A nanobody against an Akkermansia acyl-CoA thioester hydrolase: design notebook

The target is an acyl-CoA thioester hydrolase of the YbgC/YbaW family, from Akkermansia: MNENYPCMPFVRTRQVAFHDTDASGVAHFTRLLCLVEEVEHEYLRSRGLEVLSPDCGWPRVHVEVDYSSSAGLGDWLSIELSLGHVGTSSLEWKFAVFHSERPVMQGRYVVVRVGRGGKPQAISEAEKECLISGFSKEGNACK
The starting binder is a nanobody, its residues numbered sequentially along the chain: EVQLVESGGGLVQAGGSLRLSCVASGITISGLTLAWYRQPPGNERDWVATIKNGKTDYADSVKGRFTVSRDNAKNTLYLQMNSLEPEDTATYYCWDFQNLIWGQGTLVTVSS

In silico complex, binder last:
């Protein structure tokens, strides 16, 4: 089943704003990571999953980034997000950021599912299916 | 398991042409964002070309001389290299931005 359906990234666009740039007019790498986070949050909401509530959070516990080229004020960036390893209470997110077809940065980060009080909480099988199916060719609604 | 395997490298005279292939297995390349990178001897890996949603872009040093393409039926990414120069000597790698996977590389040597 999985081998018969290509893995399609979740793709969004963002424009580099003035507040994203340093004095040279180049987007700061931490601001680019914030844009990736916004795309992750859009994905979660599109699948009917919570981004943050008293009973749900996704703190980052690991980040790896390779920086390939710069982006400047006003550049439109394409942000590709893909799901990697799905653990009992963790998710690996893979991302790539482009200006047109030129790579700007790429990498991965791991988030941990937490519940009330910030304690680790297992991701349910229904939630895992919801997360995974959104990267199929057409994706299914989970609401 | 997902693998990318490059081939087509070799020794070529300056001004010559060469076509590299990157065959994917364990994944269908249709719709993926894929790239060629190269690592000159003693240097870091440099971006060469990307194919994304049917569109392509190239590093300035190769623009007009190199063409990236894909054949979905053969599950293969190509790099056509024309007007080769000694500075193009490098190990060429195929890269998959979604799965974060490198191929093993194929060596291209351009002699003067």
């Amino acid at each position: 089943m999985n081998e018969n359906y290509p893995c399609m990234p979740f793709v969004r666009t963002r424009q580099v704003a003035f507040h994203d740039t340093d004095a040279s007019g180049v987007a700061h790498f931490t601001r680019l990571l914030c844009l990736v986070e916004e795309v992750e949050h859009e994905y979660l909401r599109s699948r009917g999953l919570e981004v943050l509530s008293p009973d749900c959070g996704w703190p980052r516990v690991h980040v790896e980034v390779d920086y390939s080229s710069s982006a400047g004020l006003g550049d439109w960036l394409s942000i590709e997000l893909s799901l990697g390893h799905v653990g009992t209470s963790s998710l690996e997110w893979k991302f790539a950021v482009f200006h047109s077809e030129r790579p700007v940065m790429q990498g991965r980060y791991v988030v941990v599912r937490v519940g009330r009080g910030g304690k680790p909480q297992a991701i349910s099988e229904a939630e895992k299916e919801c997360l995974i199916s959104g990267f199929s060719k057409e994706g299914n609604a989970c609401k | 398991e997902v693998q990318l395997v490059e081939s087509g490298g070799g020794l070529v005279q300056a001004g010559g042409s060469l076509r590299l292939s990157c065959v994917a297995s364990g994944i269908t390349i249709s719709g993926l964002t894929l790239a060629w990178y190269r690592q000159p001897p003693g240097n870091e890996r440099d971006w060469v070309a990307t194919i994304k949603n049917g569109k392509t872009d190239y590093a300035d040093s190769v623009k007009g001389r190199f063409t990236v393409s894909r054949d979905n039926a053969k599950n293969t990414l190509y790099l056509q290299m024309n007007s080769l120069e000694p500075e193009d000597t490098a190990t060429y790698y195929c890269w998959d931005f979604q799965n974060l996977i490198w191929g093993q590389g194929t060596l291209v040597t351009v002699s003067s």
The structures here are computed models, and every effect on binding is read from a computed interface score, not from an experiment.

Step 1 makes two mutations together, D57→E + L100→D. The double variant is predicted to leave this binder far less able to bind the target, so the starting binder remains the working design. D57, in CDR2, rests against the target's E101, an uneasy pairing of two negative charges. L100, in CDR3, lies over K94, G107 and R108. With both mutations in place the model no longer settles on a dependable placement, so there are no new contacts to read. E57 keeps the negative charge and D100 gives up a greasy side chain, but the two were changed together and the loss can't be assigned to either.

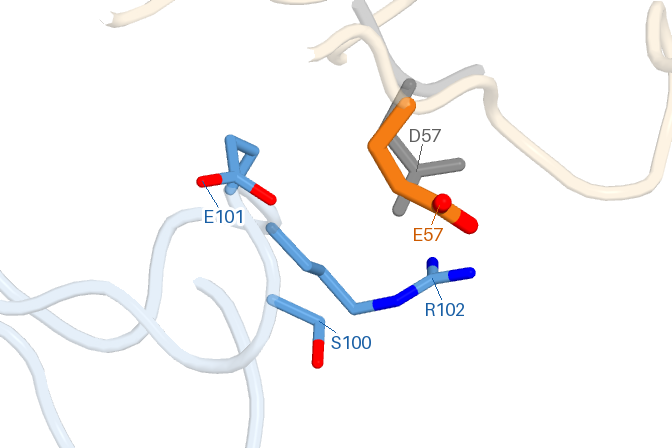
Close-up of D57→E, with the old side chain in gray, the new one in orange and target residues S100, E101 and R102 in blue. The close-ups each come from a single predicted structure, whose polar contacts are dashed; the text counts only contacts that most of the models share.

Step 2 is a single mutation, I27→L, in CDR1. Carrying it, the complex is predicted to be about as stable as with the working design, which stays unchanged. I27 has no steady contact with the target, and neither does L27. The swap also trades one aliphatic side chain for another of the same size, so a flat result is probably what a position away from the interface should give.

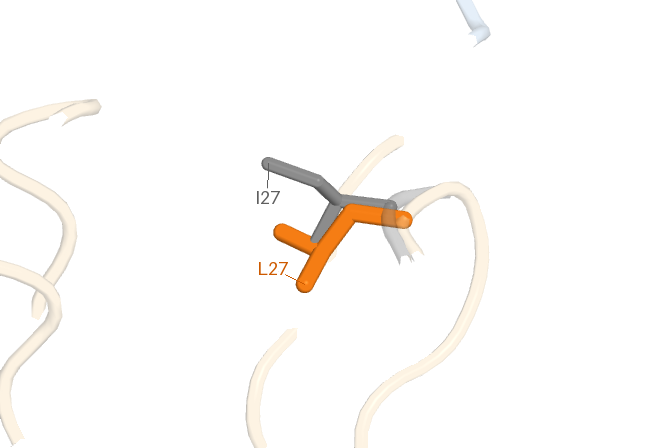
Close-up of I27→L, where no target residue is close enough to be drawn.

Step 3 is F97→L, in CDR3. Predicted target affinity versus the working design: much lower. The mutation is dropped. F97 lies against A96, F98, P103 and Q106, a mostly nonpolar patch on the target's strands. L97 is also hydrophobic, yet the model finds no placement it can be confident in. The likely reason is that leucine is smaller and has no aromatic ring, so it can't fill the same space against this patch.

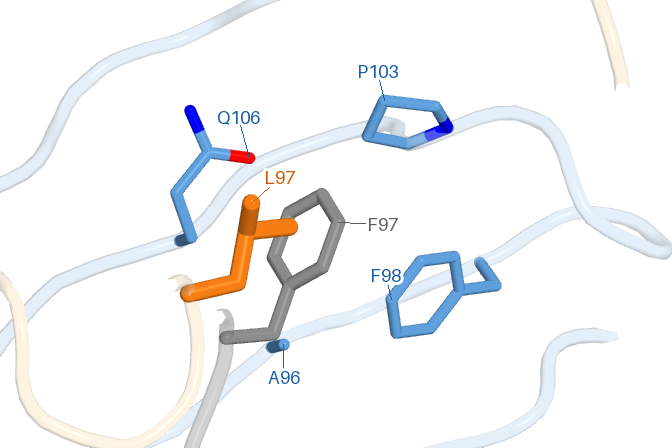
Close-up of F97→L, with target residues A96, F98, P103 and Q106.

Step 4 pairs L32→Y in CDR1 with Q98→Y in CDR3. The effect of L32→Y + Q98→Y on binding is predicted to be neutral, and the working design stands. L32 starts with no steady contact, while Y32 reaches the target's C7. Q98 packs against P9, and Y98 covers both C7 and P9. Against those gains, three hydrogen bonds disappear elsewhere: T33 to E80, K52 to S78, and the one from the backbone of N99 to K94. The new aromatic contacts and the lost polar ones may roughly cancel, though the pair doesn't show what either tyrosine does alone.

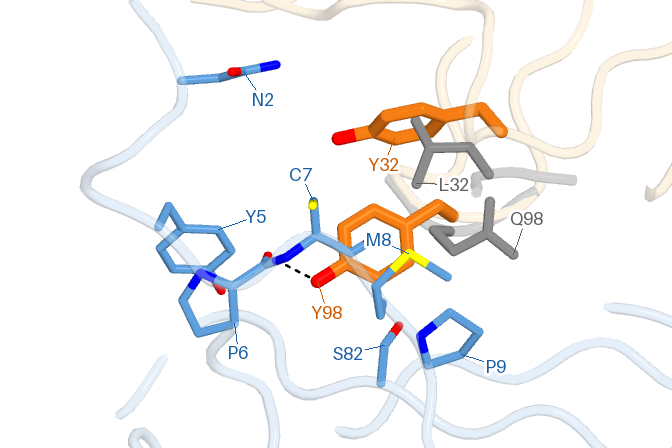
Close-up of Q98→Y and L32→Y, with target residues N2, Y5, P6, C7, M8, P9 and S82.

Step 5 is K52→R, in CDR2. Here is what it does to this binder, according to the prediction: it raises affinity. R52 is carried forward in the working design. K52 already hydrogen-bonds to S78, forms a salt bridge with E80, and packs on F98 and E101. R52 keeps the bond to S78 and the contact with F98, and its salt bridges now take in both E80 and E101. Its side chain also hydrogen-bonds to the backbone of S100. Both residues are positively charged, but arginine's larger charged group can engage more partners at once, which probably suits a site with two acidic residues.

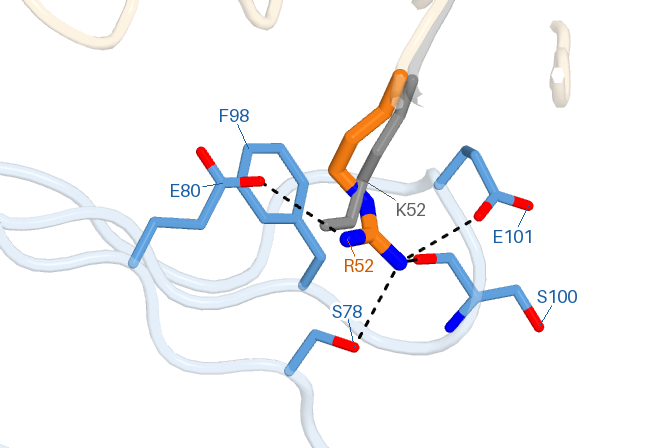
Close-up of K52→R, with target residues S78, E80, F98, S100 and E101.

Step 6 returns to CDR1 with L32→M. Predicted affinity for the target after this mutation: essentially unchanged. L32 stays. In the working design L32 makes only a faint contact with C7, and M32 does the same. Both side chains are hydrophobic and of similar size, so there is little here to separate them.

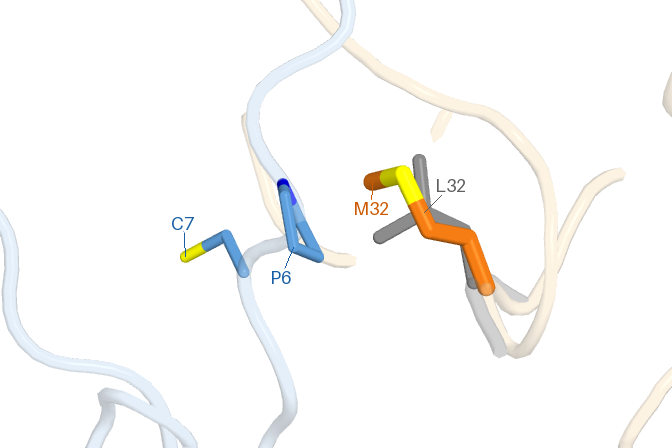
Close-up of L32→M, with target residues P6 and C7.

Step 7 is R52→M, at the CDR2 position changed in step 5. The variant is thought to leave this binder less able to bind the target, and R52 is kept. M52 still packs on F98 and E101, but the hydrogen bonds to S78 and the backbone of S100 are gone, as are the salt bridges to E80 and E101. Elsewhere, the side chain of Q98 gains a hydrogen bond to the backbone of C7, which evidently doesn't make up the difference in the prediction. Methionine has length but no charge, so it likely leaves the two acidic target residues without a partner.

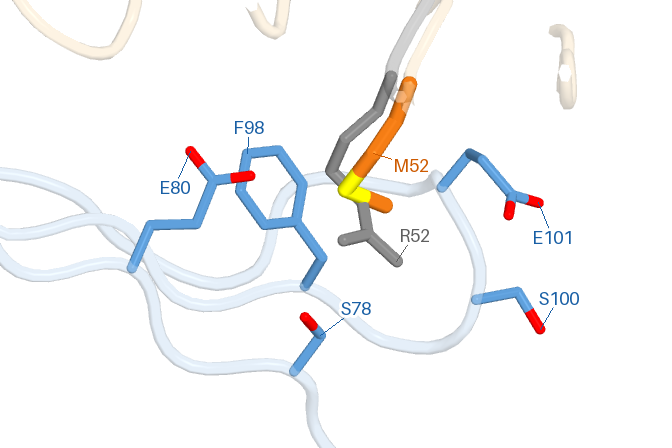
Close-up of R52→M, with target residues S78, E80, F98, S100 and E101.

Step 8 is Q98→N, in CDR3. Carrying it, the complex with the target is predicted to be more stable than the working design, and N98 is carried forward. Q98 only packs on P9. N98 keeps that contact, and adds a side-chain hydrogen bond to E80 and a backbone hydrogen bond to S82. In CDR1, the backbone of G26 also picks up a hydrogen bond to N4. The two side chains carry the same amide group, so the shorter length of asparagine is the likely difference, perhaps by letting the loop sit closer to the strand that holds E80 and S82.

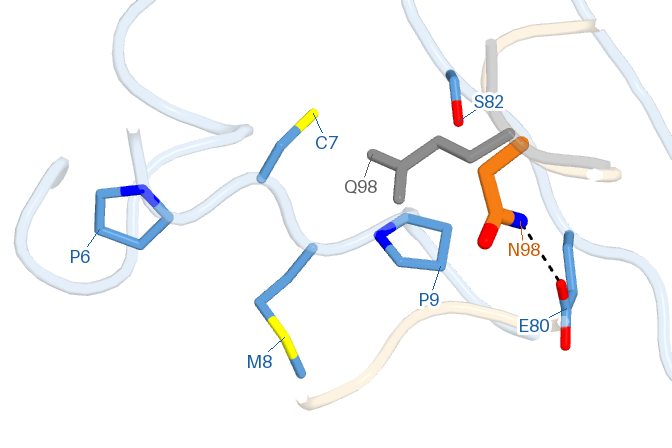
Close-up of Q98→N, with target residues P6, C7, M8, P9, E80 and S82.

Step 9 is T28→Q, in CDR1. Predicted target affinity versus the working design: similar. T28 stays. Its side chain hydrogen-bonds to the backbone of N4, in a loop near the start of the target. Q28 has no steady contact, and the neighboring bond from the backbone of G26 to N4 goes too. Losing both without a visible penalty suggests that polar contacts at N4 add little to the predicted binding.

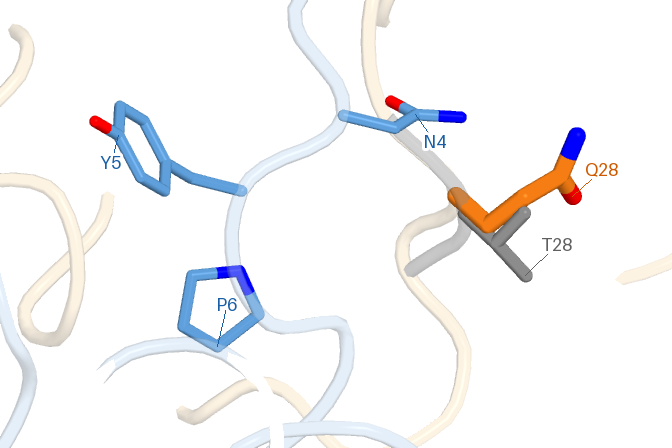
Close-up of T28→Q, with target residues N4, Y5 and P6.

Step 10 pairs G31→M in CDR1 with Y58→S in CDR2. The effect of G31→M + Y58→S on binding is predicted to be positive, and both mutations are carried forward. G31, with no side chain, only grazes M8 and P9, whereas M31 packs firmly on M8. L32 next to it now packs on C7 as well. Y58 has no steady contact, and S58 comes only into slight contact with R102. The added hydrophobic contact at M31 is the more visible change, but the two mutations were never separated, so the share of each stays open.

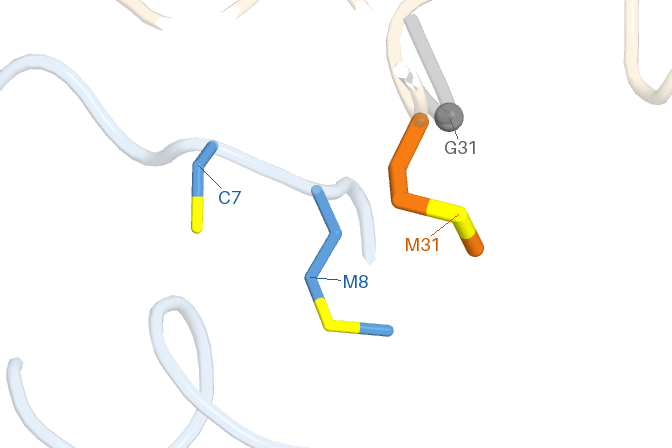
Close-up of G31→M, with target residues C7 and M8.

Step 11 is N98→R, in CDR3. Here is what it does to this binder, according to the prediction: it lowers affinity sharply. N98 stays. R98 still packs on P9 and its side chain gains a hydrogen bond to the backbone of C7, but both bonds made by N98, to E80 and S82, are lost. The damage spreads: L32 loses C7, and R52 loses its packing on E80 and its bond to the backbone of S100. A long, charged side chain is probably too large a change where a short polar one fits.

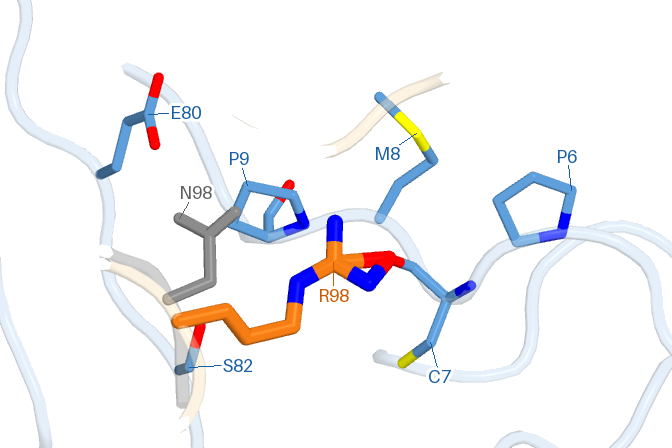
Close-up of N98→R, with target residues P6, C7, M8, P9, E80 and S82.

Step 12 is N98→Q, which puts back the residue the starting binder had here. Predicted affinity for the target after this mutation: reduced. N98 is retained. Q98 holds on to P9 and the hydrogen bond to E80, and it packs on S82. What it lacks is the backbone hydrogen bond to S82. Since the E80 bond survives, the loss of the S82 bond is the likelier reason for the drop.

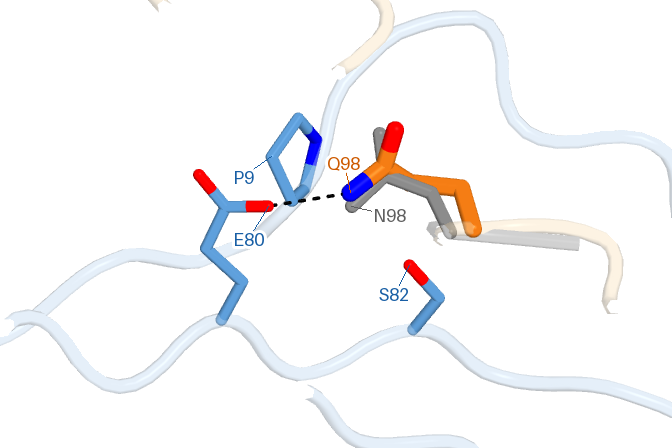
Close-up of N98→Q, with target residues P9, E80 and S82.

Step 13 is N98→V, at the same position. The variant is thought to leave this binder about as able to bind the target as before, so the working design doesn't change. V98 can't make the side-chain hydrogen bond to E80, but it still packs on P9 and keeps the backbone bond to S82. Elsewhere T33 gains packing on E80, while L100 loses its contact with R108. Set beside step 12, this suggests that the backbone bond to S82 counts for more than the side-chain bond to E80.

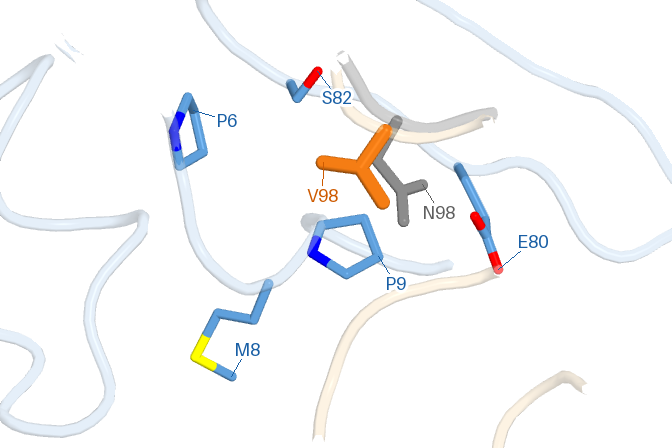
Close-up of N98→V, with target residues P6, M8, P9, E80 and S82.

Step 14 is R52→A, in CDR2. Carrying it, the complex with the target is predicted to be far less stable than the working design, and R52 stays. R52 supplies the salt bridges to E80 and E101, the hydrogen bonds to S78 and the backbone of S100, and packing on F98. A52 is too short and too plain to replace any of the polar contacts, and the model gives no trustworthy placement for the variant. Losing both charge and reach is the probable cause.

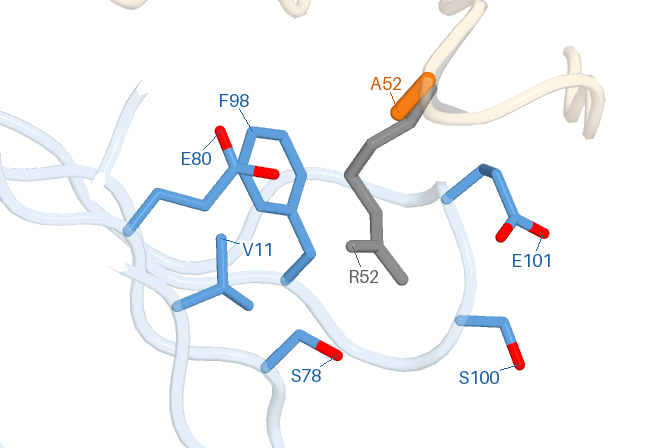
Close-up of R52→A, the variant laid onto the earlier design's pose, with target residues V11, S78, E80, F98, S100 and E101.

Step 15 is R52→D, again at position 52. Predicted target affinity versus the working design: much lower. The mutation is set aside. As with A52, the model reaches no reliable placement, so D52 has no contacts to report. The chemistry offers a simple reading: a negative charge now faces E80 and E101, where repulsion would be expected in place of the salt bridges.

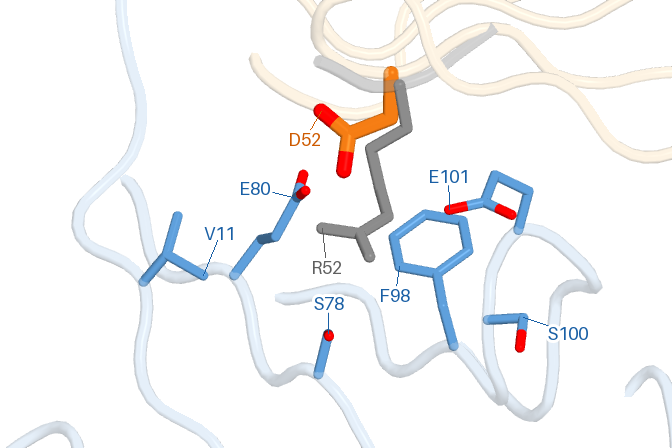
Close-up of R52→D, the variant laid onto the earlier design's pose, with target residues V11, S78, E80, F98, S100 and E101.

Step 16 is L32→W, in CDR1. The effect of L32→W on binding is predicted to be negative, and L32 is kept. L32 packs on C7 alone, while W32 spreads over P6, C7, M8 and P9. The contacts don't explain the result, since the variant touches more of the target and still scores worse. Tryptophan's bulk may carry a cost that a list of contacts doesn't show.

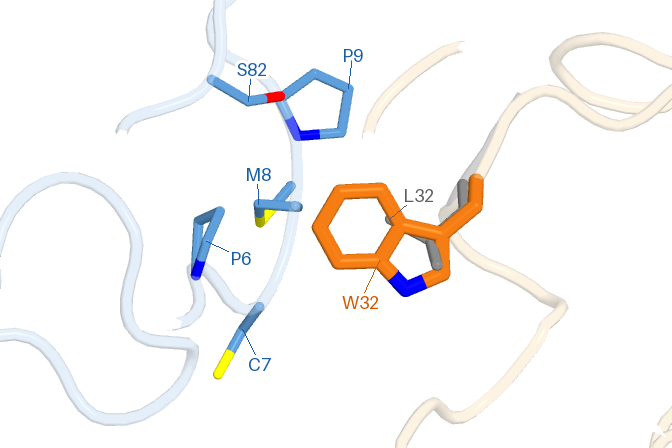
Close-up of L32→W, with target residues P6, C7, M8, P9 and S82.

The best design overall is the one that stands after step 10. It differs from the starting binder by G31→M, K52→R, Y58→S and Q98→N, and its predicted binding is far better than the starting binder's: EVQLVESGGGLVQAGGSLRLSCVASGITISMLTLAWYRQPPGNERDWVATIRNGKTDSADSVKGRFTVSRDNAKNTLYLQMNSLEPEDTATYYCWDFNNLIWGQGTLVTVSS

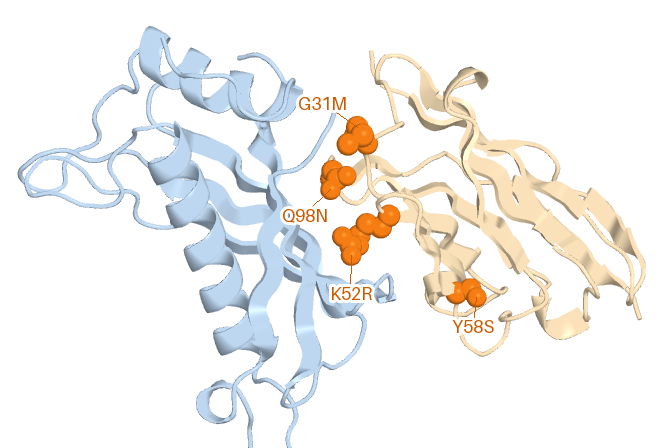
The whole complex, with the target in pale blue, the binder in pale orange, and the side chains that differ from the starting binder as orange spheres.

What the predictions favor for this target begins at position 52 of the binder, which faces E80 and E101. It calls for a long, positively charged side chain. Arginine does better than lysine, methionine is worse than arginine despite its length, and alanine and aspartate are much worse. A neutral or negative residue is the thing to avoid there.

Position 97 calls for a large aromatic side chain against A96, F98, P103 and Q106. Phenylalanine serves well and leucine fails badly, though no other aromatic was tried.

Position 98 favors a small residue that lets the backbone bond to S82 form while still packing on P9. Asparagine and valine score about alike, glutamine is worse, and arginine is much worse. Tyrosine was tried only alongside a change at position 32, before asparagine was in place, and brought no gain.

In CDR1, position 32 accepts leucine or methionine but not tryptophan, so covering more of the loop from P6 to P9 isn't enough by itself. Methionine at 31 looks useful for its contact with M8, though it arrived together with serine at 58 and may not deserve all the credit. Positions 27 and 28 tolerated the changes tried, which makes them poor places to look for large gains.

Changing positions 57 and 100 together was very harmful, so both are best left alone until each is tested separately. T33, W47, T50 and N99 also touch the target in the modelled complex, but none was varied, and their importance remains an open question.